# Antibody substitutions against an enniatin synthetase carrier domain

The target is the carrier domain of enniatin synthetase from Fusarium oxysporum.

Target sequence (residues cited without a prefix): SSGTDTETKLESIWITSLDLEPGSANMSATFFEMGGNSIIAIKMVNMARSNGIELKVSDIYQNPTLAGLKAIVIGTS

Starting antibody Fv (heavy chain H:, light chain L:, each numbered sequentially): VH: QITLKESGPTLVKPTQTLTLTCTFSGFSLTTGGVEISWIRQPPGKALEWLALINWNDKKENNPSLKSRLTVTKDTSKNQVVLTMTNMDPVDTATYYCARGMQGGVFGYWGQGTLVTVSS VL: DIQMTQSPSSLSTSVGDRVTITCRASQGILDLLAWYQQKPGKAPKLLIYEADSLRSGVASRFSGSGSGTDFTFTISSLQPEDVATYFCQQNYSEPPTFGQGTKLEIK

The two are predicted to dock like this:
Amino acid sequence: SSGTDTETKLESIWITSLDLEPGSANMSATFFEMGGNSIIAIKMVNMARSNGIELKVSDIYQNPTLAGLKAIVIGTS
Amino acid sequence: QITLKESGPTLVKPTQTLTLTCTFSGFSLTTGGVEISWIRQPPGKALEWLALINWNDKKENNPSLKSRLTVTKDTSKNQVVLTMTNMDPVDTATYYCARGMQGGVFGYWGQGTLVTVSS
Amino acid sequence: DIQMTQSPSSLSTSVGDRVTITCRASQGILDLLAWYQQKPGKAPKLLIYEADSLRSGVASRFSGSGSGTDFTFTISSLQPEDVATYFCQQNYSEPPTFGQGTKLEIK
């Protein structure tokens, strides 16, 4: 799909920041259900920035699923 | 409506252990993403973050005070408890509990309780 | 720990004046900075988060800007009820840390 590289990067960041097994991403589970907290949210934003992805901590809290975050980052390019 | 209130002793002697209770309403600590922090303010000085506990029972303590701090929760009573050991006059401060908003931004505060440490 | 340095430490000005307070972080913190108002004997009140996002219910005369290490808080037209201490807070890394505050008075 459009934005596949960005989506792939975001999924990798999600897995890494939450310390999940590779390939274990759940598109509908929330960041918090997967063990996320305020510290991990900041880590995730830092990793996103390092990969050229515009992401705010508020984005994670308002759109807390991987699917929702993918939609956000595709829209912000 | 979200409210928080601190309770506990207002006078503590040096070396004693301080126990403060935060009682809250209008939200539950079982809700994903909810965190409560303890923050103190010495008279006329900057605020200092002490510790947090979240819905998933994860705890974080300020590294400078880590060995002195214990935070626990009782979700059925809507309470969070801070225990701080070996109190010293430098620990005199107003102690607040606060609920985070959007990742470590403190949108909801209790009124605070002044704890004086003196002999 | 990330140190937050505010300037000025105190400020006395007139109703209707524009007020500017600055906050500098000892290292880059993206836009993860909040501004609080604290009146004597009261708990802090969150005004601005993520450097420039105004909290719902906060008057539009308050604003913030900046990213990285240098941040600015502005009151466009000072009102009598704005007498308070204002301080910034970073939420970029643990522990979150606060500026020492700027005491704002009306002369």

All structures and changes in binding described here are computational predictions, unconfirmed by experiment.

## Round 1

Problem: The starting design is the first reference. How does H:Glu35 to Ile, in CDR-H1, compare?

Solution: Predicted affinity is lower, so H:Glu35 stays. A branched hydrocarbon replaces a carboxylate, but neither design can be placed reliably on the target, so contacts cannot explain the result.

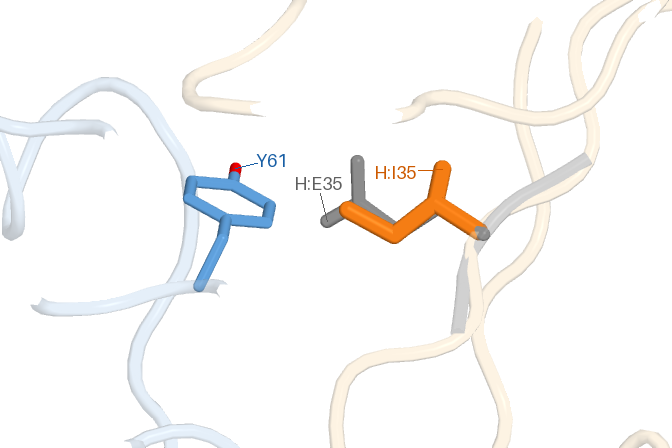
H:Glu35 to Ile near Tyr61, with the old binder laid onto the new pose, the old side chain gray, the new one orange and target residues blue. In every panel, a dashed line is a polar contact in that particular model; the text counts only contacts that most of the models share.

## Round 2

Problem: What follows from L:Glu50 to Ser in CDR-L2?

Solution: The variant underperforms in silico and is dropped. Serine is shorter and uncharged, but with both binding modes uncertain, no particular interaction can be blamed.

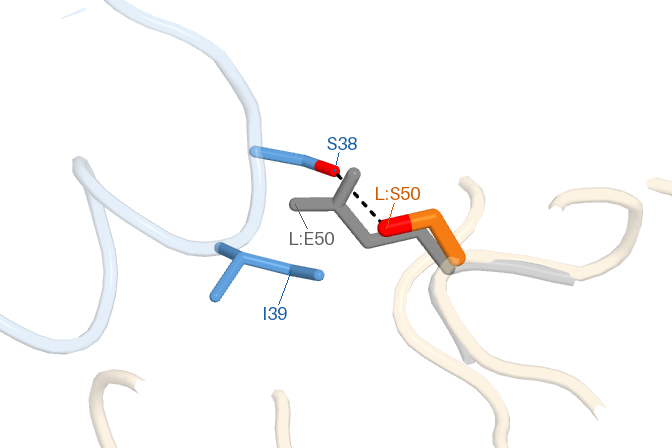
L:Glu50 to Ser with target Ser38 and Ile39, the old binder overlaid on the new pose.

## Round 3

Problem: Does H:Glu60 to Tyr, in CDR-H2, help or hurt?

Solution: Predicted affinity is far higher, and this variant becomes the reference. The antibody, previously without a dependable placement, now settles on the target with H:Tyr60 hydrogen bonding to Asn37 and resting against Ile39. Tyrosine plausibly suits these polar and nonpolar neighbors because it offers both a hydroxyl and a broad ring, whereas glutamate would bring a charge beside the isoleucine.

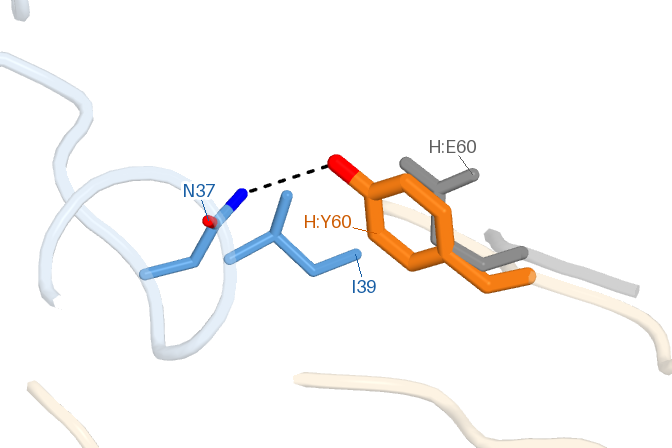
H:Glu60 to Tyr beside target Asn37 and Ile39.

## Round 4

Problem: How does the design respond to L:Tyr92 to Asn in CDR-L3?

Solution: The substitution is computed to be favorable and is carried forward. The tyrosine lies against Ile42 and Asn46 on a target helix, while the asparagine hydrogen bonds to Asn46. Elsewhere, H:Glu35 gains packing with Ser38 and L:Leu30 with Asn46, and L:Leu32 loses its contact with Ile42. A compact amide may partner Asn46 better than a ring does, while letting other residues settle closer.

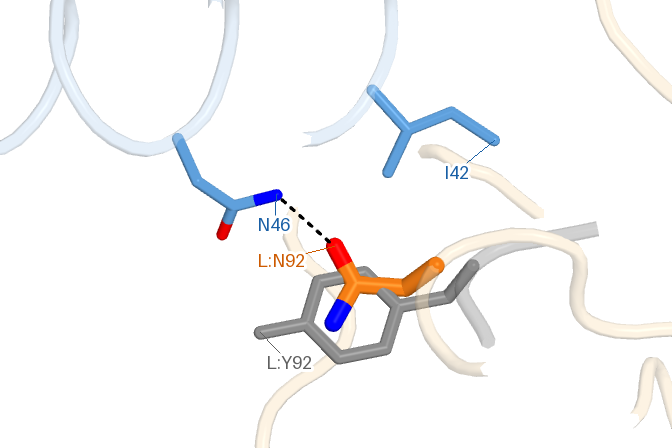
L:Tyr92 to Asn beside target Ile42 and Asn46.

## Round 5

Problem: What is the effect of H:Gly32 to Thr in CDR-H1?

Solution: Predicted affinity is about the same, and the reference stands. Glycine only grazes the target's Phe32, whereas threonine packs against it. The added contact brings no evident benefit.

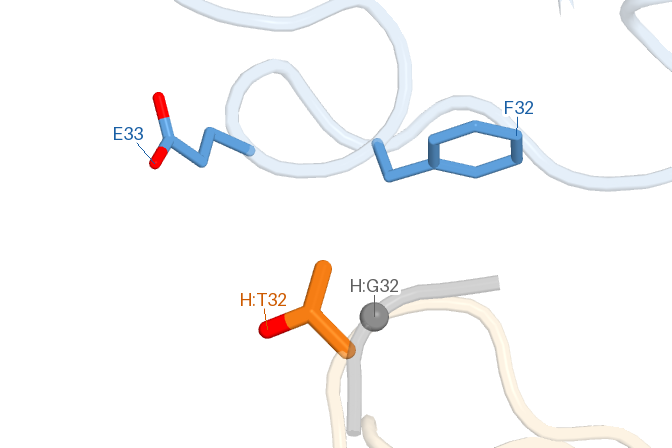
H:Gly32 to Thr near target Phe32 and Glu33.

## Round 6

Problem: Where does L:Asn92 to Phe, in CDR-L3, rank against the reference?

Solution: It is far inferior by the score, so L:Asn92 remains. The hydrogen bond to Asn46 disappears, and the ring makes only glancing contact with Ile42 and Asn46. L:Leu32 regains Ile42 while L:Leu30 loses Asn46, reversing two shifts from round 4. Both aromatic residues trail asparagine, suggesting that a small polar partner for Asn46 matters more here than hydrophobic surface.

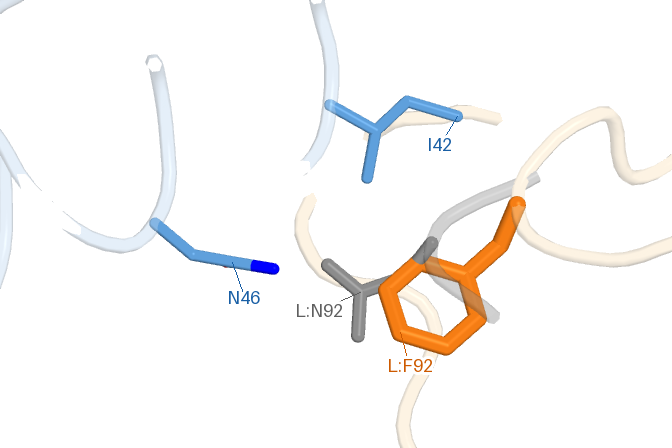
L:Asn92 to Phe beside target Ile42 and Asn46.

## Round 7

Problem: In CDR-H3, what does H:Gly103 to Glu do?

Solution: Predicted affinity is much lower, and glycine is retained. In the reference it lightly brushes Ser38, Ile42, Val57 and Tyr61; with glutamate, the complex has no reliable arrangement. Those surrounding residues probably leave too little room for a large side chain, or the loop may need a backbone shape that favors glycine.

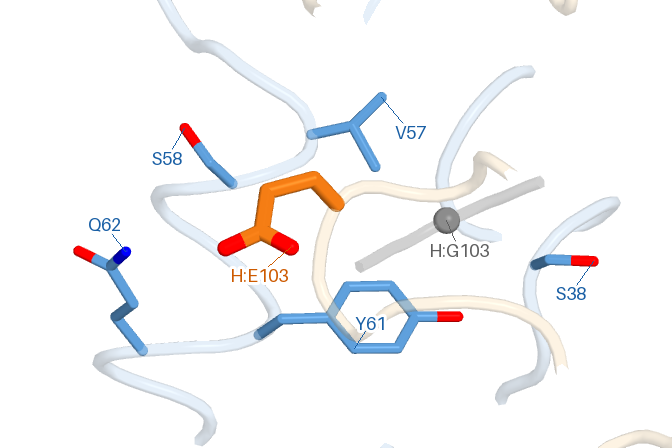
H:Gly103 to Glu, laid onto the earlier design's pose, among target Ser38, Val57, Ser58, Tyr61 and Gln62.

## Round 8

Problem: How does L:Leu30 to Ile fare in CDR-L1?

Solution: The two designs are roughly level in silico, so leucine stays. Leucine leans on Asn46 and Arg49, while isoleucine keeps only Arg49. L:Leu32 picks up Ile42, and L:Asp31 comes close to the similarly charged Glu54. These gains and losses may cancel.

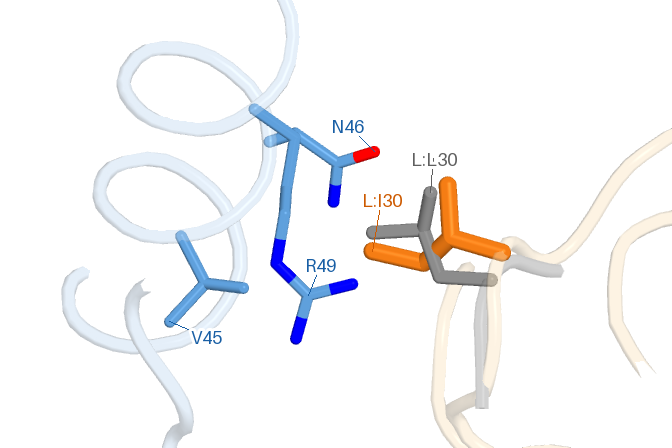
L:Leu30 to Ile near target Val45, Asn46 and Arg49.

## Round 9

Problem: What happens with H:Gly103 to Ile in CDR-H3?

Solution: This substitution is computed to be strongly unfavorable and is discarded. Glycine's light contacts with Ser38, Ile42, Val57 and Tyr61 again give way to an uncertain binding mode. Since hydrophobic and charged replacements both do poorly, size or backbone geometry is a likelier cause than charge alone.

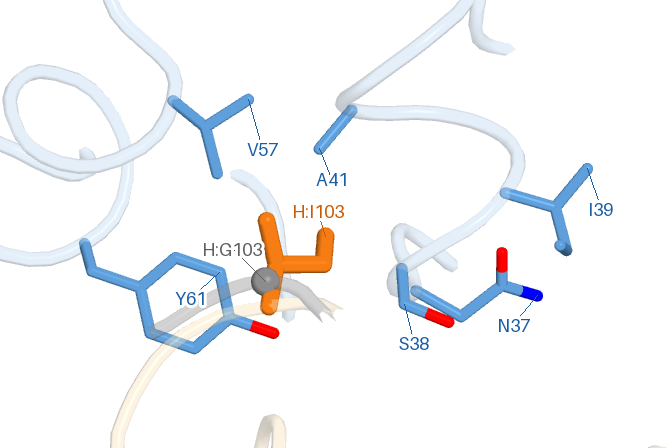
H:Gly103 to Ile among target Asn37, Ser38, Ile39, Ala41, Val57 and Tyr61.

## Round 10

Problem: How does H:Gly33 to Ala, in CDR-H1, affect the ranking?

Solution: By the score it is comparable to the reference, which is kept. Glycine sits just within reach of Phe32 and Tyr61, and alanine packs against Phe32. H:Tyr60 adds packing with Asn37, but H:Trp55 loses its contact with Phe32. The methyl group seems to redistribute contacts without improving the overall fit.

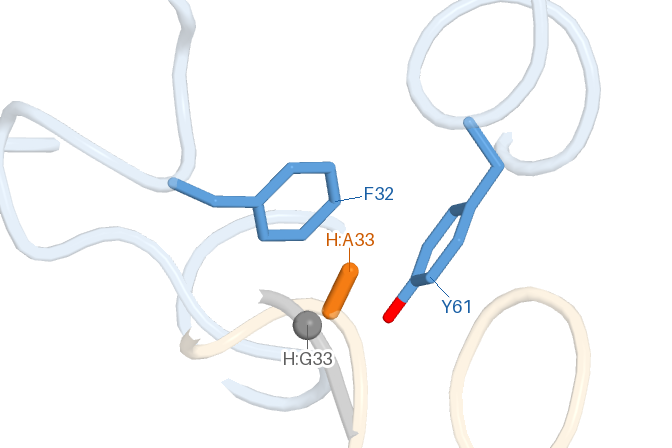
H:Gly33 to Ala near target Phe32 and Tyr61.

## Round 11

Problem: What comes of L:Asp31 to Gly in CDR-L1?

Solution: The variant underperforms by a wide margin in silico and is set aside. Aspartate forms salt bridges with Arg49 and Lys56, whereas glycine has no consistent contact with the target. L:Leu30 also loses its packing with Asn46. Removing the negative partner of this basic patch is the likely main cost.

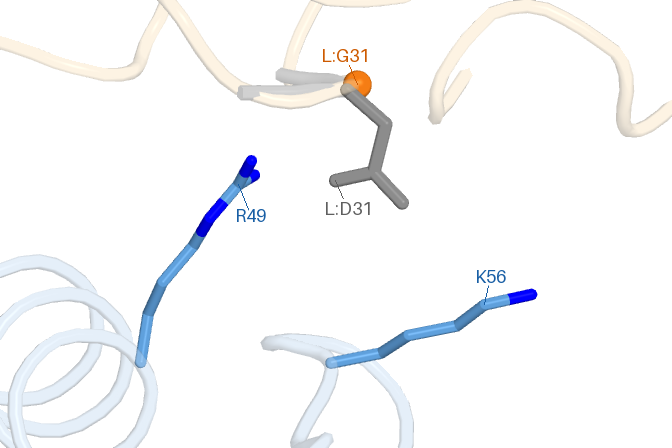
L:Asp31 to Gly beside target Arg49 and Lys56.

## Round 12

Problem: How does H:Gln102 to Gly, in CDR-H3, compare with the reference?

Solution: The substitution is computed to be about neutral and is not adopted. Glutamine skims Val57, Ser58, Tyr61 and Gln62, and glycine still skims Val57 and Tyr61. Such loose contacts apparently contribute little in this reference.

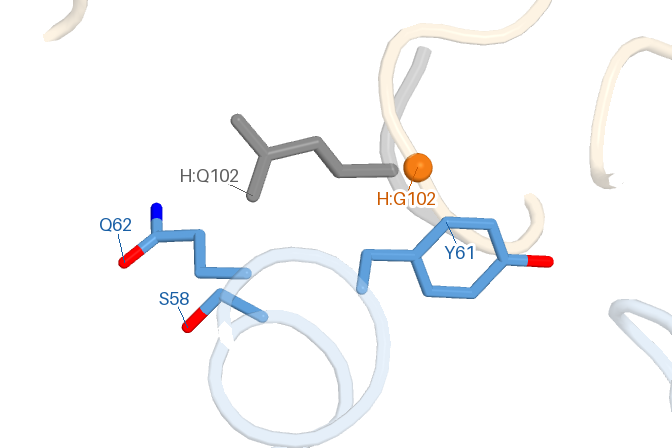
H:Gln102 to Gly near target Ser58, Tyr61 and Gln62.

## Round 13

Problem: Does L:Glu50 to Pro, in CDR-L2, help or hurt?

Solution: Predicted affinity is far lower, so L:Glu50 is kept. Glutamate packs against Lys56 and Ser58, and hydrogen bonds to the backbone of Val57 and Ser58 as well as the Ser58 side chain. The proline variant cannot be placed with confidence. Proline lacks the carboxylate and may also distort the loop. Serine's poorer showing in round 2 fits a need for glutamate's reach and hydrogen bond acceptors, although the structures in that round are uncertain.

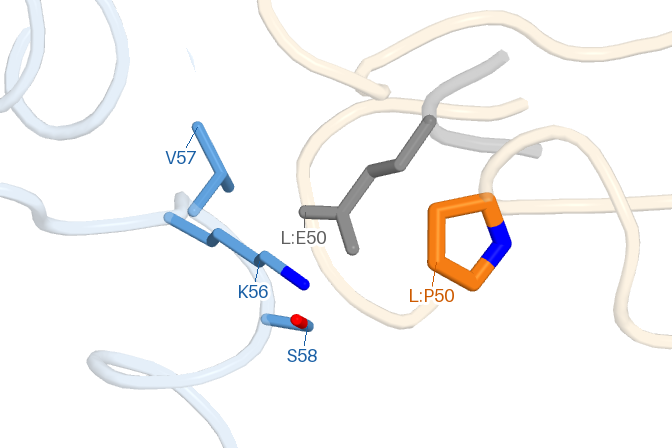
L:Glu50 to Pro beside target Lys56, Val57 and Ser58.

## Round 14

Problem: What is the effect of H:Gly104 to Leu in CDR-H3?

Solution: The variant outperforms the reference in silico and replaces it. Glycine scarcely reaches Ser38, while leucine nestles against both Ser38 and Ile42. Next door, H:Gly103 gains a backbone hydrogen bond to Tyr61. Leucine probably fills available space along the helix, with Ile42 as a hydrophobic partner, and may also steady the loop.

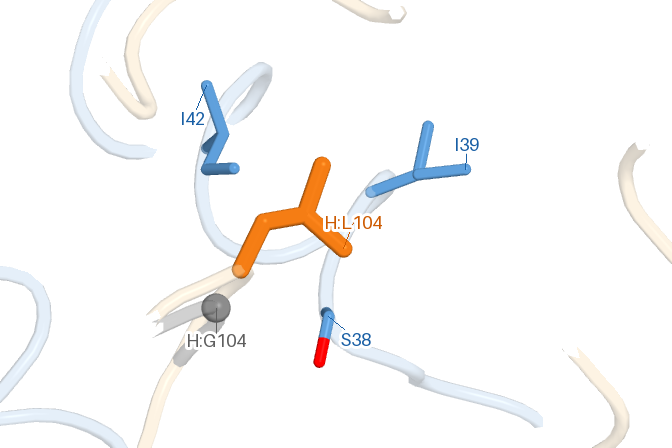
H:Gly104 to Leu near target Ser38, Ile39 and Ile42.

## Round 15

Problem: How does H:Asn54 to Asp fare in CDR-H2?

Solution: Predicted affinity is essentially unchanged, and the reference holds. Asparagine has only marginal contact with Asn37, whereas aspartate hydrogen bonds to it. H:Lys58 also gains a hydrogen bond to the backbone of Gly35, but L:Asp31 loses its salbridge partner Arg49, which may offset the new bonds.

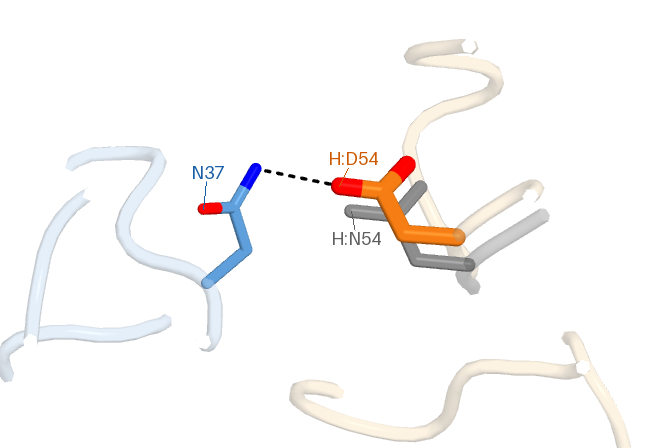
H:Asn54 to Asp beside target Asn37.

## The best design

The top-ranked variant is that of round 14, combining H:Glu60 to Tyr, L:Tyr92 to Asn and H:Gly104 to Leu. Its predicted affinity is far higher than that of the start, and its interface is modelled with confidence.

Final sequence: VH: QITLKESGPTLVKPTQTLTLTCTFSGFSLTTGGVEISWIRQPPGKALEWLALINWNDKKYNNPSLKSRLTVTKDTSKNQVVLTMTNMDPVDTATYYCARGMQGLVFGYWGQGTLVTVSS VL: DIQMTQSPSSLSTSVGDRVTITCRASQGILDLLAWYQQKPGKAPKLLIYEADSLRSGVASRFSGSGSGTDFTFTISSLQPEDVATYFCQQNNSEPPTFGQGTKLEIK

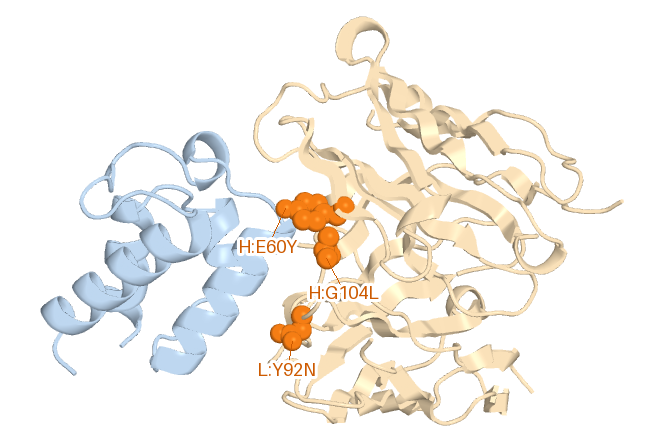
The whole final complex, with the target pale blue, the binder pale orange and side chains that differ from the start as orange spheres.

## What this target wants from a binder

Around Asn37 and the helix that follows it, the predictions favor a mix of packing and hydrogen bonds. H:Tyr60 offers a polar aromatic side chain to Asn37 and Ile39, H:Leu104 an aliphatic one to Ser38 and Ile42, and L:Asn92 a small amide to Asn46.

They also favor well-placed acidic residues. L:Asp31 pairs with Arg49 and Lys56, L:Glu50 hydrogen bonds to Val57 and Ser58, and H:Glu35 bonds to the backbone and side chain of Ser38. Further packing in the final model comes from H:Trp55 on Phe32 and Asn37, H:Gln102 on Ser58 and Tyr61, L:Leu30 on Asn46 and Arg49, and L:Glu94 on Ile39.

The predictions argue against removing the acids at H:35, L:31 and L:50, placing glutamate at H:60, putting an aromatic ring at L:92, or replacing H:Gly103 with a bulky residue. The substitutions tried at H:32, H:33, H:54, H:102 and L:30 make little computed difference, so an extra contact alone is a weak reason to prefer a design.